# Designing a nanobody against sex-regulated protein janus-A

The target is sex-regulated protein janus-A from Gamasina: MDSVPDCKLDSGRNRYVLIKIYVNNDEENGRYIVRGSSLAPDHKTIFEGEEEALKKLGVECDCCGGGYVVLTPEDKEVRVFGISQFFGMADHSKAVAILEKKYPGHSVSASNEVTDQKINRSSIRPDKMP

The starting nanobody, numbered sequentially rather than by an antibody scheme, is: DVQLQASGGGSVQAGGSLRLSCVASQNIVNIAQLGWYRQVPGSQRERVALIRAGYIRYAGSVEGRFTISRDNAKNSIYLQMNNLKPEDSAVYYCRAQGKGSYWGQGTQVTVSS

The predicted pose of the binder on its target:
């Protein structure tokens, strides 16, 4: 369904799910969308909310895994990582492609690690040596 | 590459049951999504069921009658098919989807009225 947005995120740290949407039982030719929330208590809640909304539009969907997305507009950065306990790990490369399109000029990265792999990059390394 | 070997097909009368098995050549714990598909000659393959971690989906035409399951210790996935109908007659394929997509050889299910 062309009217369904490719991406919905909050600023900051989101749980996200990767969803494939399709019609006429044609999941092979489906389109991926990203849905994030900073407030939802779990990945299942995010997916169930979107599934209900899509059903009203006559759009079928599958959850294709989850993880986390951190959106920091002040740094022009988006980081994708982690796993959903319930849905498993999403193919984060599909999320990256969608995020690069929505946030041009942002640095978008992905990691298959459970935790955010970003090291404290604000450290002043030369004057902080031990 | 993942090699998949499907088995358990056969001929059965309507209302009967069959259990399909699919054995993988490598550890299925690391495969993101596993599924069963079916195909009638001249038609596209249709997905019958998928399993992804704790998430399971069925085609509407089989919901309540078919059950997908996995046994990680045996590197196997299963499709229990109950209350079979002639419309369920097809070649059934298992599929593993991770970094790549791999198909088993089909197993024929024939349901006679």
């Amino acid at each position: 369904m062309d009217s369904v947005p490719d991406c919905k995120l909050d600023s900051g740290r989101n749980r996200y799910v990767l969803i494939k949407i399709y019609v006429n039982n044609d999941e092979e030719n489906g389109r991926y969308i990203v849905r994030g929330s900073s407030l939802a208590p779990d990945h299942k809640t995010i997916f169930e909310g979107e599934e209900e909304a899509l059903k009203k539009l006559g759009v079928e969907c599958d959850c294709c895994g989850g993880g986390y997305v951190v959106l920091t507009p002040e740094d022009k950065e988006v980081r994708v990582f982690g796993i959903s306990q319930f849905f498993g790990m999403a193919d984060h490369s599909k999320a990256v492609a969608i995020l690069e399109k929505k946030y041009p000029g942002h640095s978008v990265s992905a990691s298959n690690e459970v935790t955010d792999q970003k090291i404290n990059r604000s450290s002043i390394r030369p004057d902080k040596m031990p | 590459d993942v090699q998949l070997q499907a088995s358990g097909g056969g001929s059965v009368q309507a209302g009967g049951s069959l259990r399909l098995s699919c054995v993988a050549s490598q550890n299925i714990v690391n495969i993101a999504q596993l599924g069963w598909y079916r195909q009638v000659p001249g038609s596209q393959r249709e997905r019958v069921a998928l399993i992804r971690a704790g998430y399971i989906r069925y085609a509407g035409s089989v919901e309540g009658r078919f059950t997908i399951s996995r046994d990680n210790a045996k590197n196997s996935i299963y499709l229990q098919m109950n209350n079979l109908k002639p419309e369920d007659s097809a070649v059934y394929y298992c599929r593993a989807q991770g970094k790549g997509s791999y198909w088993g050889q089909g197993t024929q299910v024939t349901v006679s009225s």

All structures here are computed, so every effect on binding is a prediction rather than a measurement.

1. What does A53N in the binder's CDR2 do? Predicted binding is improved. Alanine only rests against target F87, whereas asparagine also reaches G88 and hydrogen-bonds to the Q85 backbone. These gains apparently outweigh a lost bond between binder R52 and the target's M89 backbone. This candidate becomes the template, the design on which further replacements are made.

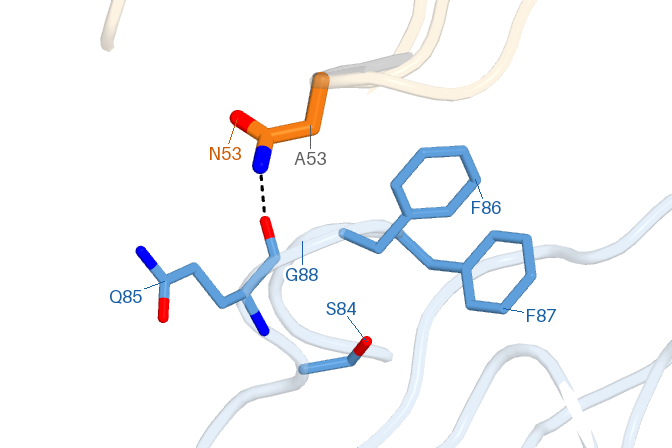
A53N beside target Q85, F87 and G88, with the old side chain gray, the new one orange and target residues blue. Only one of the repeated predictions is pictured each time, with dashes for its possible hydrogen bonds; the description keeps to bonds found in a majority of the models.

2. How does G54I in CDR2 fare alongside S101T in CDR3? The pair greatly reduces predicted binding. Isoleucine keeps glycine's backbone bond to target F86 and adds packing there, but binder Y55 loses its hold on target C63. Position 101 makes no lasting contact either way. The branched isoleucine may disturb CDR2, though neither replacement is tested alone. Both are dropped.

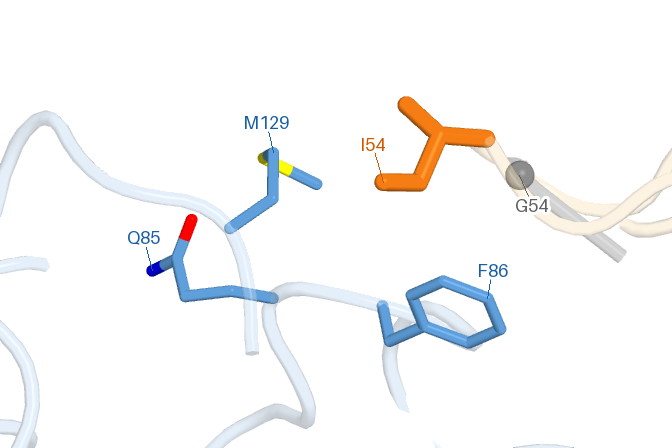
G54I with target Q85, F86 and M129.

3. What follows from R52K in CDR2 with G98L in CDR3? Predicted binding improves. Arginine lay against target C64 and F87 and bonded to the C64 backbone; lysine stays against C64 but bonds to the M89 backbone. L98 grazes target D91, where glycine had no partner. In a shifted pose, binder L50 meets target D62, and binder Y55 trades its hydrogen bond to the C63 backbone for bonds to D62 and the C61 backbone. This reseating may explain the gain, although binder N53 releases target Q85. Both replacements join the template.

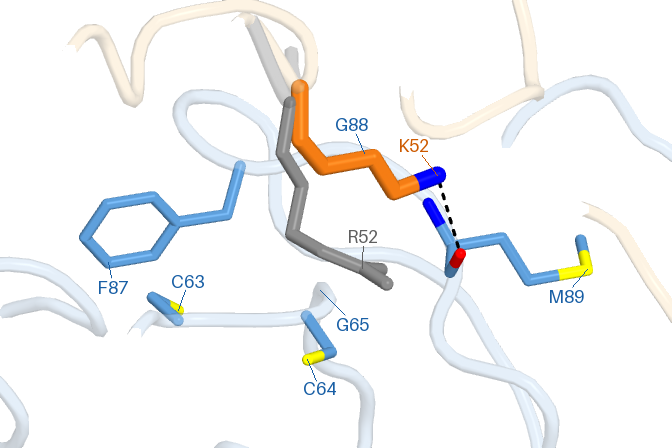
R52K near target C64, F87 and M89, with the old binder overlaid on the new pose.

4. Does pairing I28L in CDR1 with G54N change anything? Predicted binding is essentially unchanged, so the template stands. Position 28 has no stable partner before or after. N54 retains the backbone bond to target F86 and adds hydrogen bonding and packing there, as does binder N53. Extra contacts evidently need not bring a net benefit.

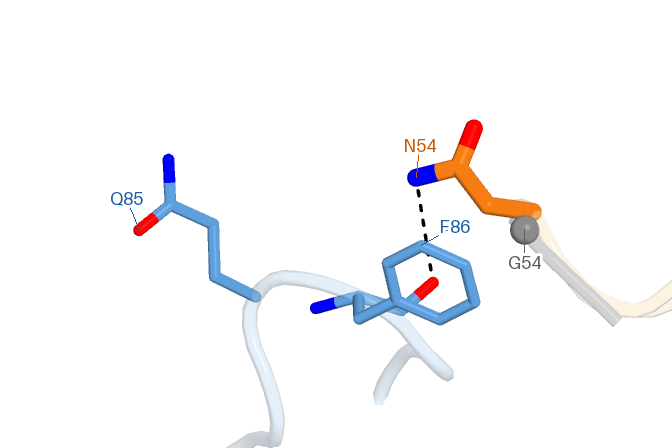
G54N beside target Q85 and F86.

5. What about R95H in CDR3? Predicted binding is sharply reduced. Arginine forms a salt bridge with target E28, while histidine finds no lasting partner and the pose moves. Shorter and mostly neutral, histidine probably lacks the reach and charge this glutamate calls for. The template keeps R95.

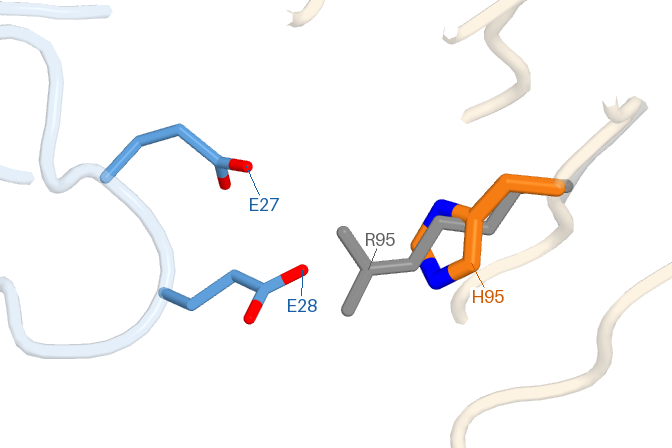
R95H with target E27 and E28.

6. And if CDR3 takes R95N together with Y102F? Predicted binding is reduced, and neither is kept. The bridge from position 95 to target E28 disappears, while position 102 stays out of sustained contact. Binder Y37 and R45 now engage E28, the latter through a salt bridge, which may cushion the loss.

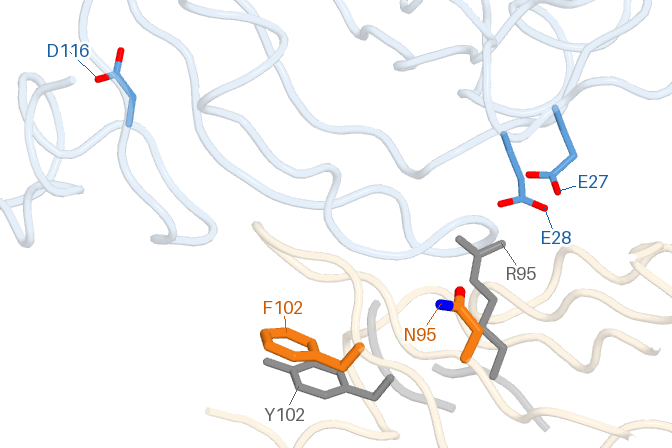
R95N and Y102F with target E27, E28 and D116.

7. What happens when CDR2 receives L50F and Y55R? The reduction in predicted binding is large, and the candidate is discarded. In the template, L50 touches target D62, and Y55 nestles among target F47, D62, C63 and F87. The candidate cannot be placed reliably, so its contacts are unknown. Losing the tyrosine ring or crowding position 50 could each be responsible.

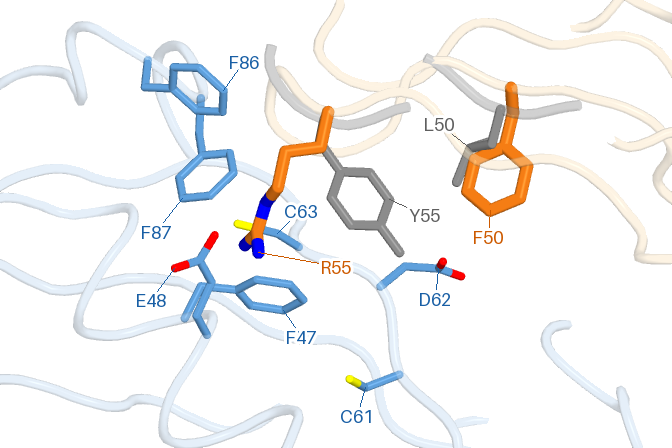
Y55R and L50F overlaid on the earlier design's pose, near target F47, D62, C63 and F87.

8. How does CDR1 respond to Q26L with I28F? Predicted binding is strongly reduced, leaving the template as it is. Neither original residue holds the target steadily, and the candidate has no dependable pose, so the contacts do not explain this result.

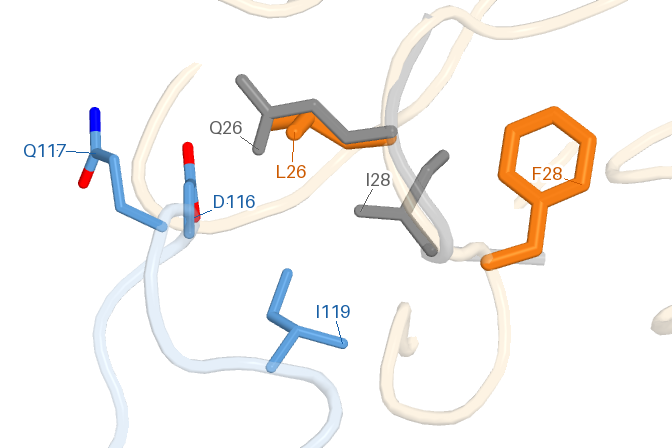
I28F and Q26L overlaid on the earlier design's pose, with target D116, Q117 and I119.

9. What does N30L, also in CDR1, bring? It leaves predicted binding about the same and is not adopted. Neither the polar amide nor the hydrophobic leucine keeps in touch with the target, which plausibly explains the indifference.

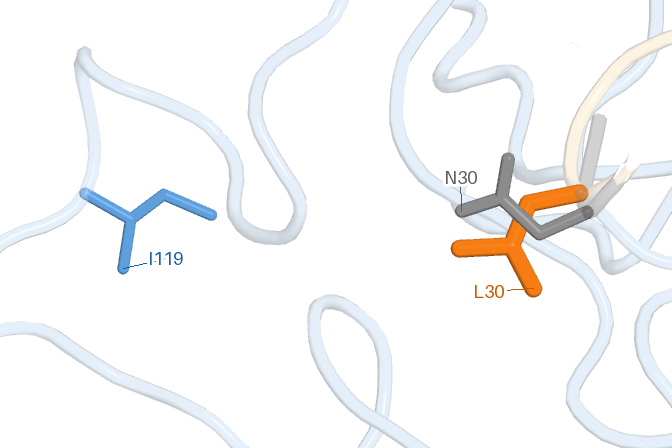
N30L with target I119.

10. Where does L98T in CDR3 lead? Predicted binding is effectively unchanged, and L98 stays. Leucine's faint contact with target D91 vanishes, as does binder K99's packing against that aspartate. Leucine itself therefore seems dispensable, although this does not reveal whether removing the original glycine matters.

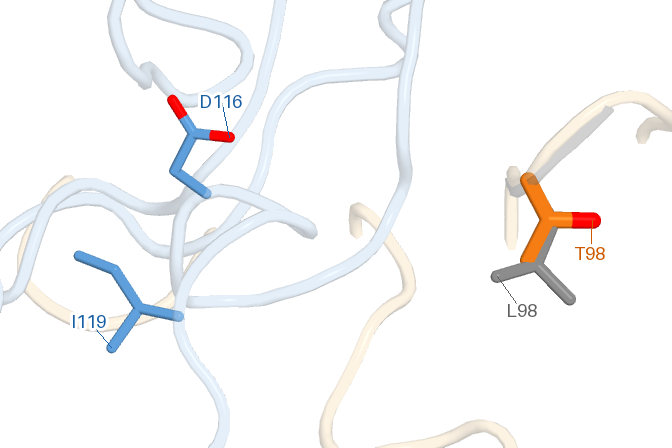
L98T with target D116 and I119.

11. What if R95I accompanies Y102F? Predicted binding is greatly reduced, and both are set aside. Isoleucine cannot reproduce arginine's salt bridge to target E28, and no trustworthy pose emerges. Since only position 95 differs from candidate 6, a branched hydrocarbon appears to suit this acidic neighborhood even less than a polar amide.

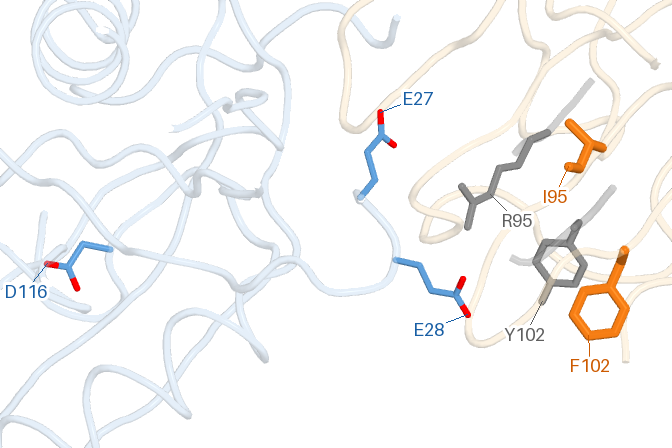
R95I and Y102F with target E27, E28 and D116.

12. How do N53L and Y102W perform together? They reduce predicted binding steeply and are not retained. Leucine lies against target F87 and G88 as asparagine does, and position 102 still has no regular partner. Elsewhere, binder Y37 loses its packing against target E27, and binder K99 its hydrogen bond to target S93. The damage may be indirect, and cannot be assigned to either replacement.

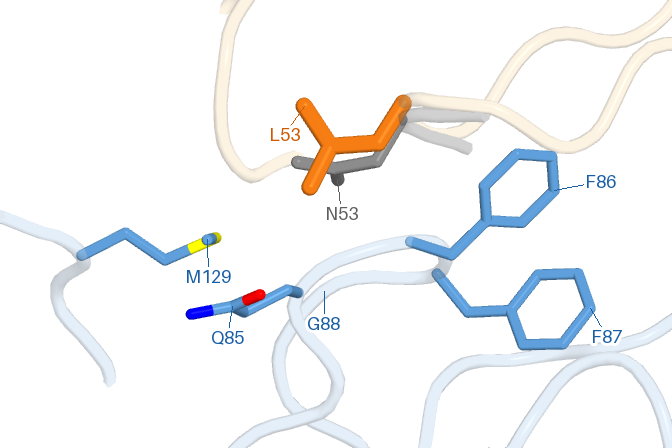
N53L near target Q85, F86, F87 and G88.

13. What is the effect of L50R, next to the target's acidic stretch? Predicted binding is much reduced. Like leucine, arginine leans on target D62, and it adds a bond to the C63 backbone, but no salt bridge forms. The pose shifts, and binder Y55 loses its hydrogen bonds to target C61 and D62. The longer side chain seems to unseat that tyrosine, and the template keeps L50.

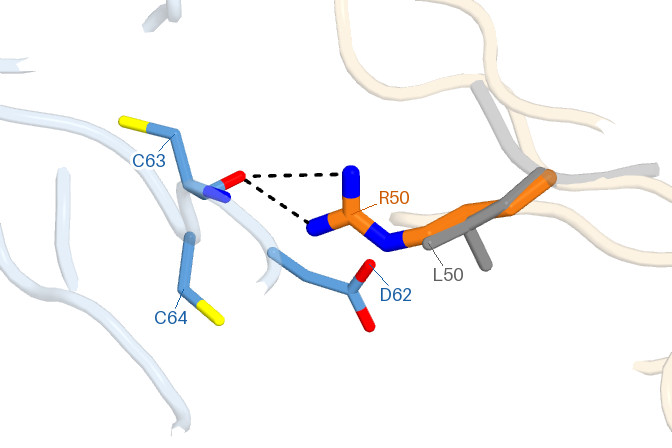
L50R beside target D62, C63 and C64.

14. What comes of I31V in CDR1 with Y55N in CDR2? Predicted binding is heavily reduced, so the template holds. Valine gives up isoleucine's slight brush with target I119, asparagine keeps none of tyrosine's packing or hydrogen bonds, and the binder adopts a different pose. The missing ring is the likelier cause, though the pairing leaves that unproven.

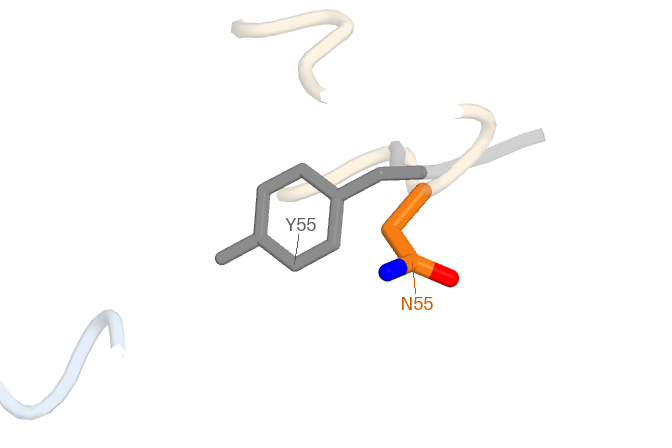
Y55N with the old binder overlaid on the new pose and no target residue near enough to draw.

15. How does CDR2 take K52T plus R57K? The result is a large reduction in predicted binding. Threonine only skims target C63, abandoning lysine's contacts with C64 and M89. Position 57 swaps its salt bridge with target E51 for one with D62 and a bond to the C61 backbone. As the binder shifts, its R47 loses the bridge to target E27. Keeping a positive charge at 57 thus does not guarantee the same partner, and neither replacement is kept.

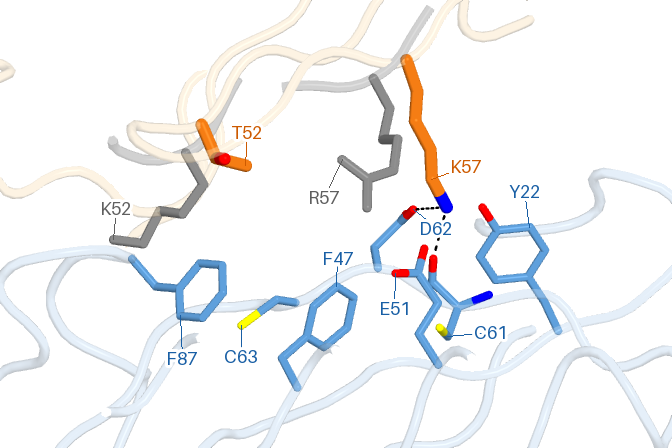
K52T and R57K with target E51, C61, D62, C63 and F87.

16. What does L50G do? It reduces predicted binding severely and is rejected. Glycine has no side chain to set against target D62. Binder Y55 also loses its hydrogen bonds to target C61 and D62, and binder R57 its bridge to target E51. Together with the other candidates at this position, this suggests that leucine is a well-sized spacer that positions its neighbors.

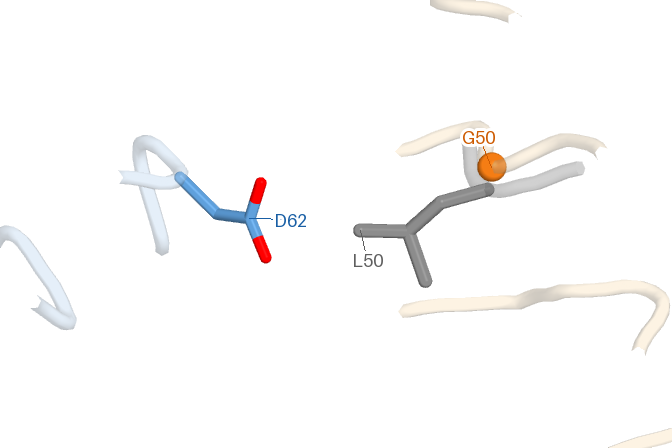
L50G beside target D62.

The best design is candidate 3, which carries A53N, R52K and G98L and has greatly improved predicted binding over the start: DVQLQASGGGSVQAGGSLRLSCVASQNIVNIAQLGWYRQVPGSQRERVALIKNGYIRYAGSVEGRFTISRDNAKNSIYLQMNNLKPEDSAVYYCRAQLKGSYWGQGTQVTVSS

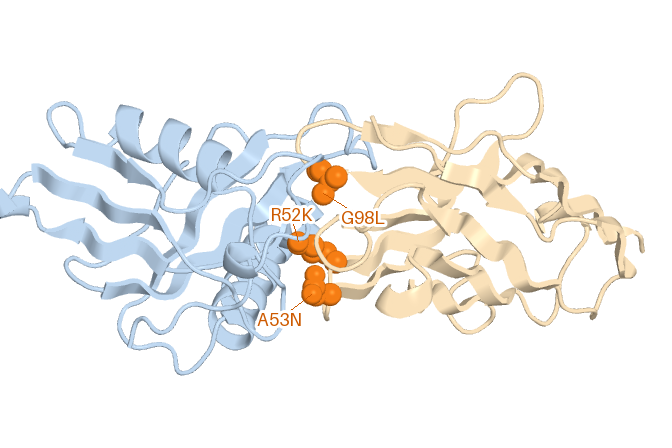
The whole final complex, with the target pale blue, the binder pale orange and side chains that differ from the start as orange spheres.

So what does this target want from a binder? The predictions favor long, positive side chains facing its acidic residues: binder R47 at target E27 and D62, R57 at E51, R95 at E28, and K99 at D91. Of these, only R95 is tested alone. The binder's framework Y37 adds a hydrogen bond to target E27.

In CDR2, they favor a medium-sized hydrophobic leucine at 50, lysine at 52 reaching the target's M89 backbone, asparagine at 53 against target F87 and G88, and tyrosine at 55 for both aromatic packing and hydrogen bonding. Position 54 bonds to target F86 through its backbone, and glycine suffices.

They disfavor removing the charge at 95, placing glycine or arginine at 50, and combinations that replace Y55 or loosen its hydrogen bonds. New hydrophobic bulk also deserves caution, even at positions without lasting target contact.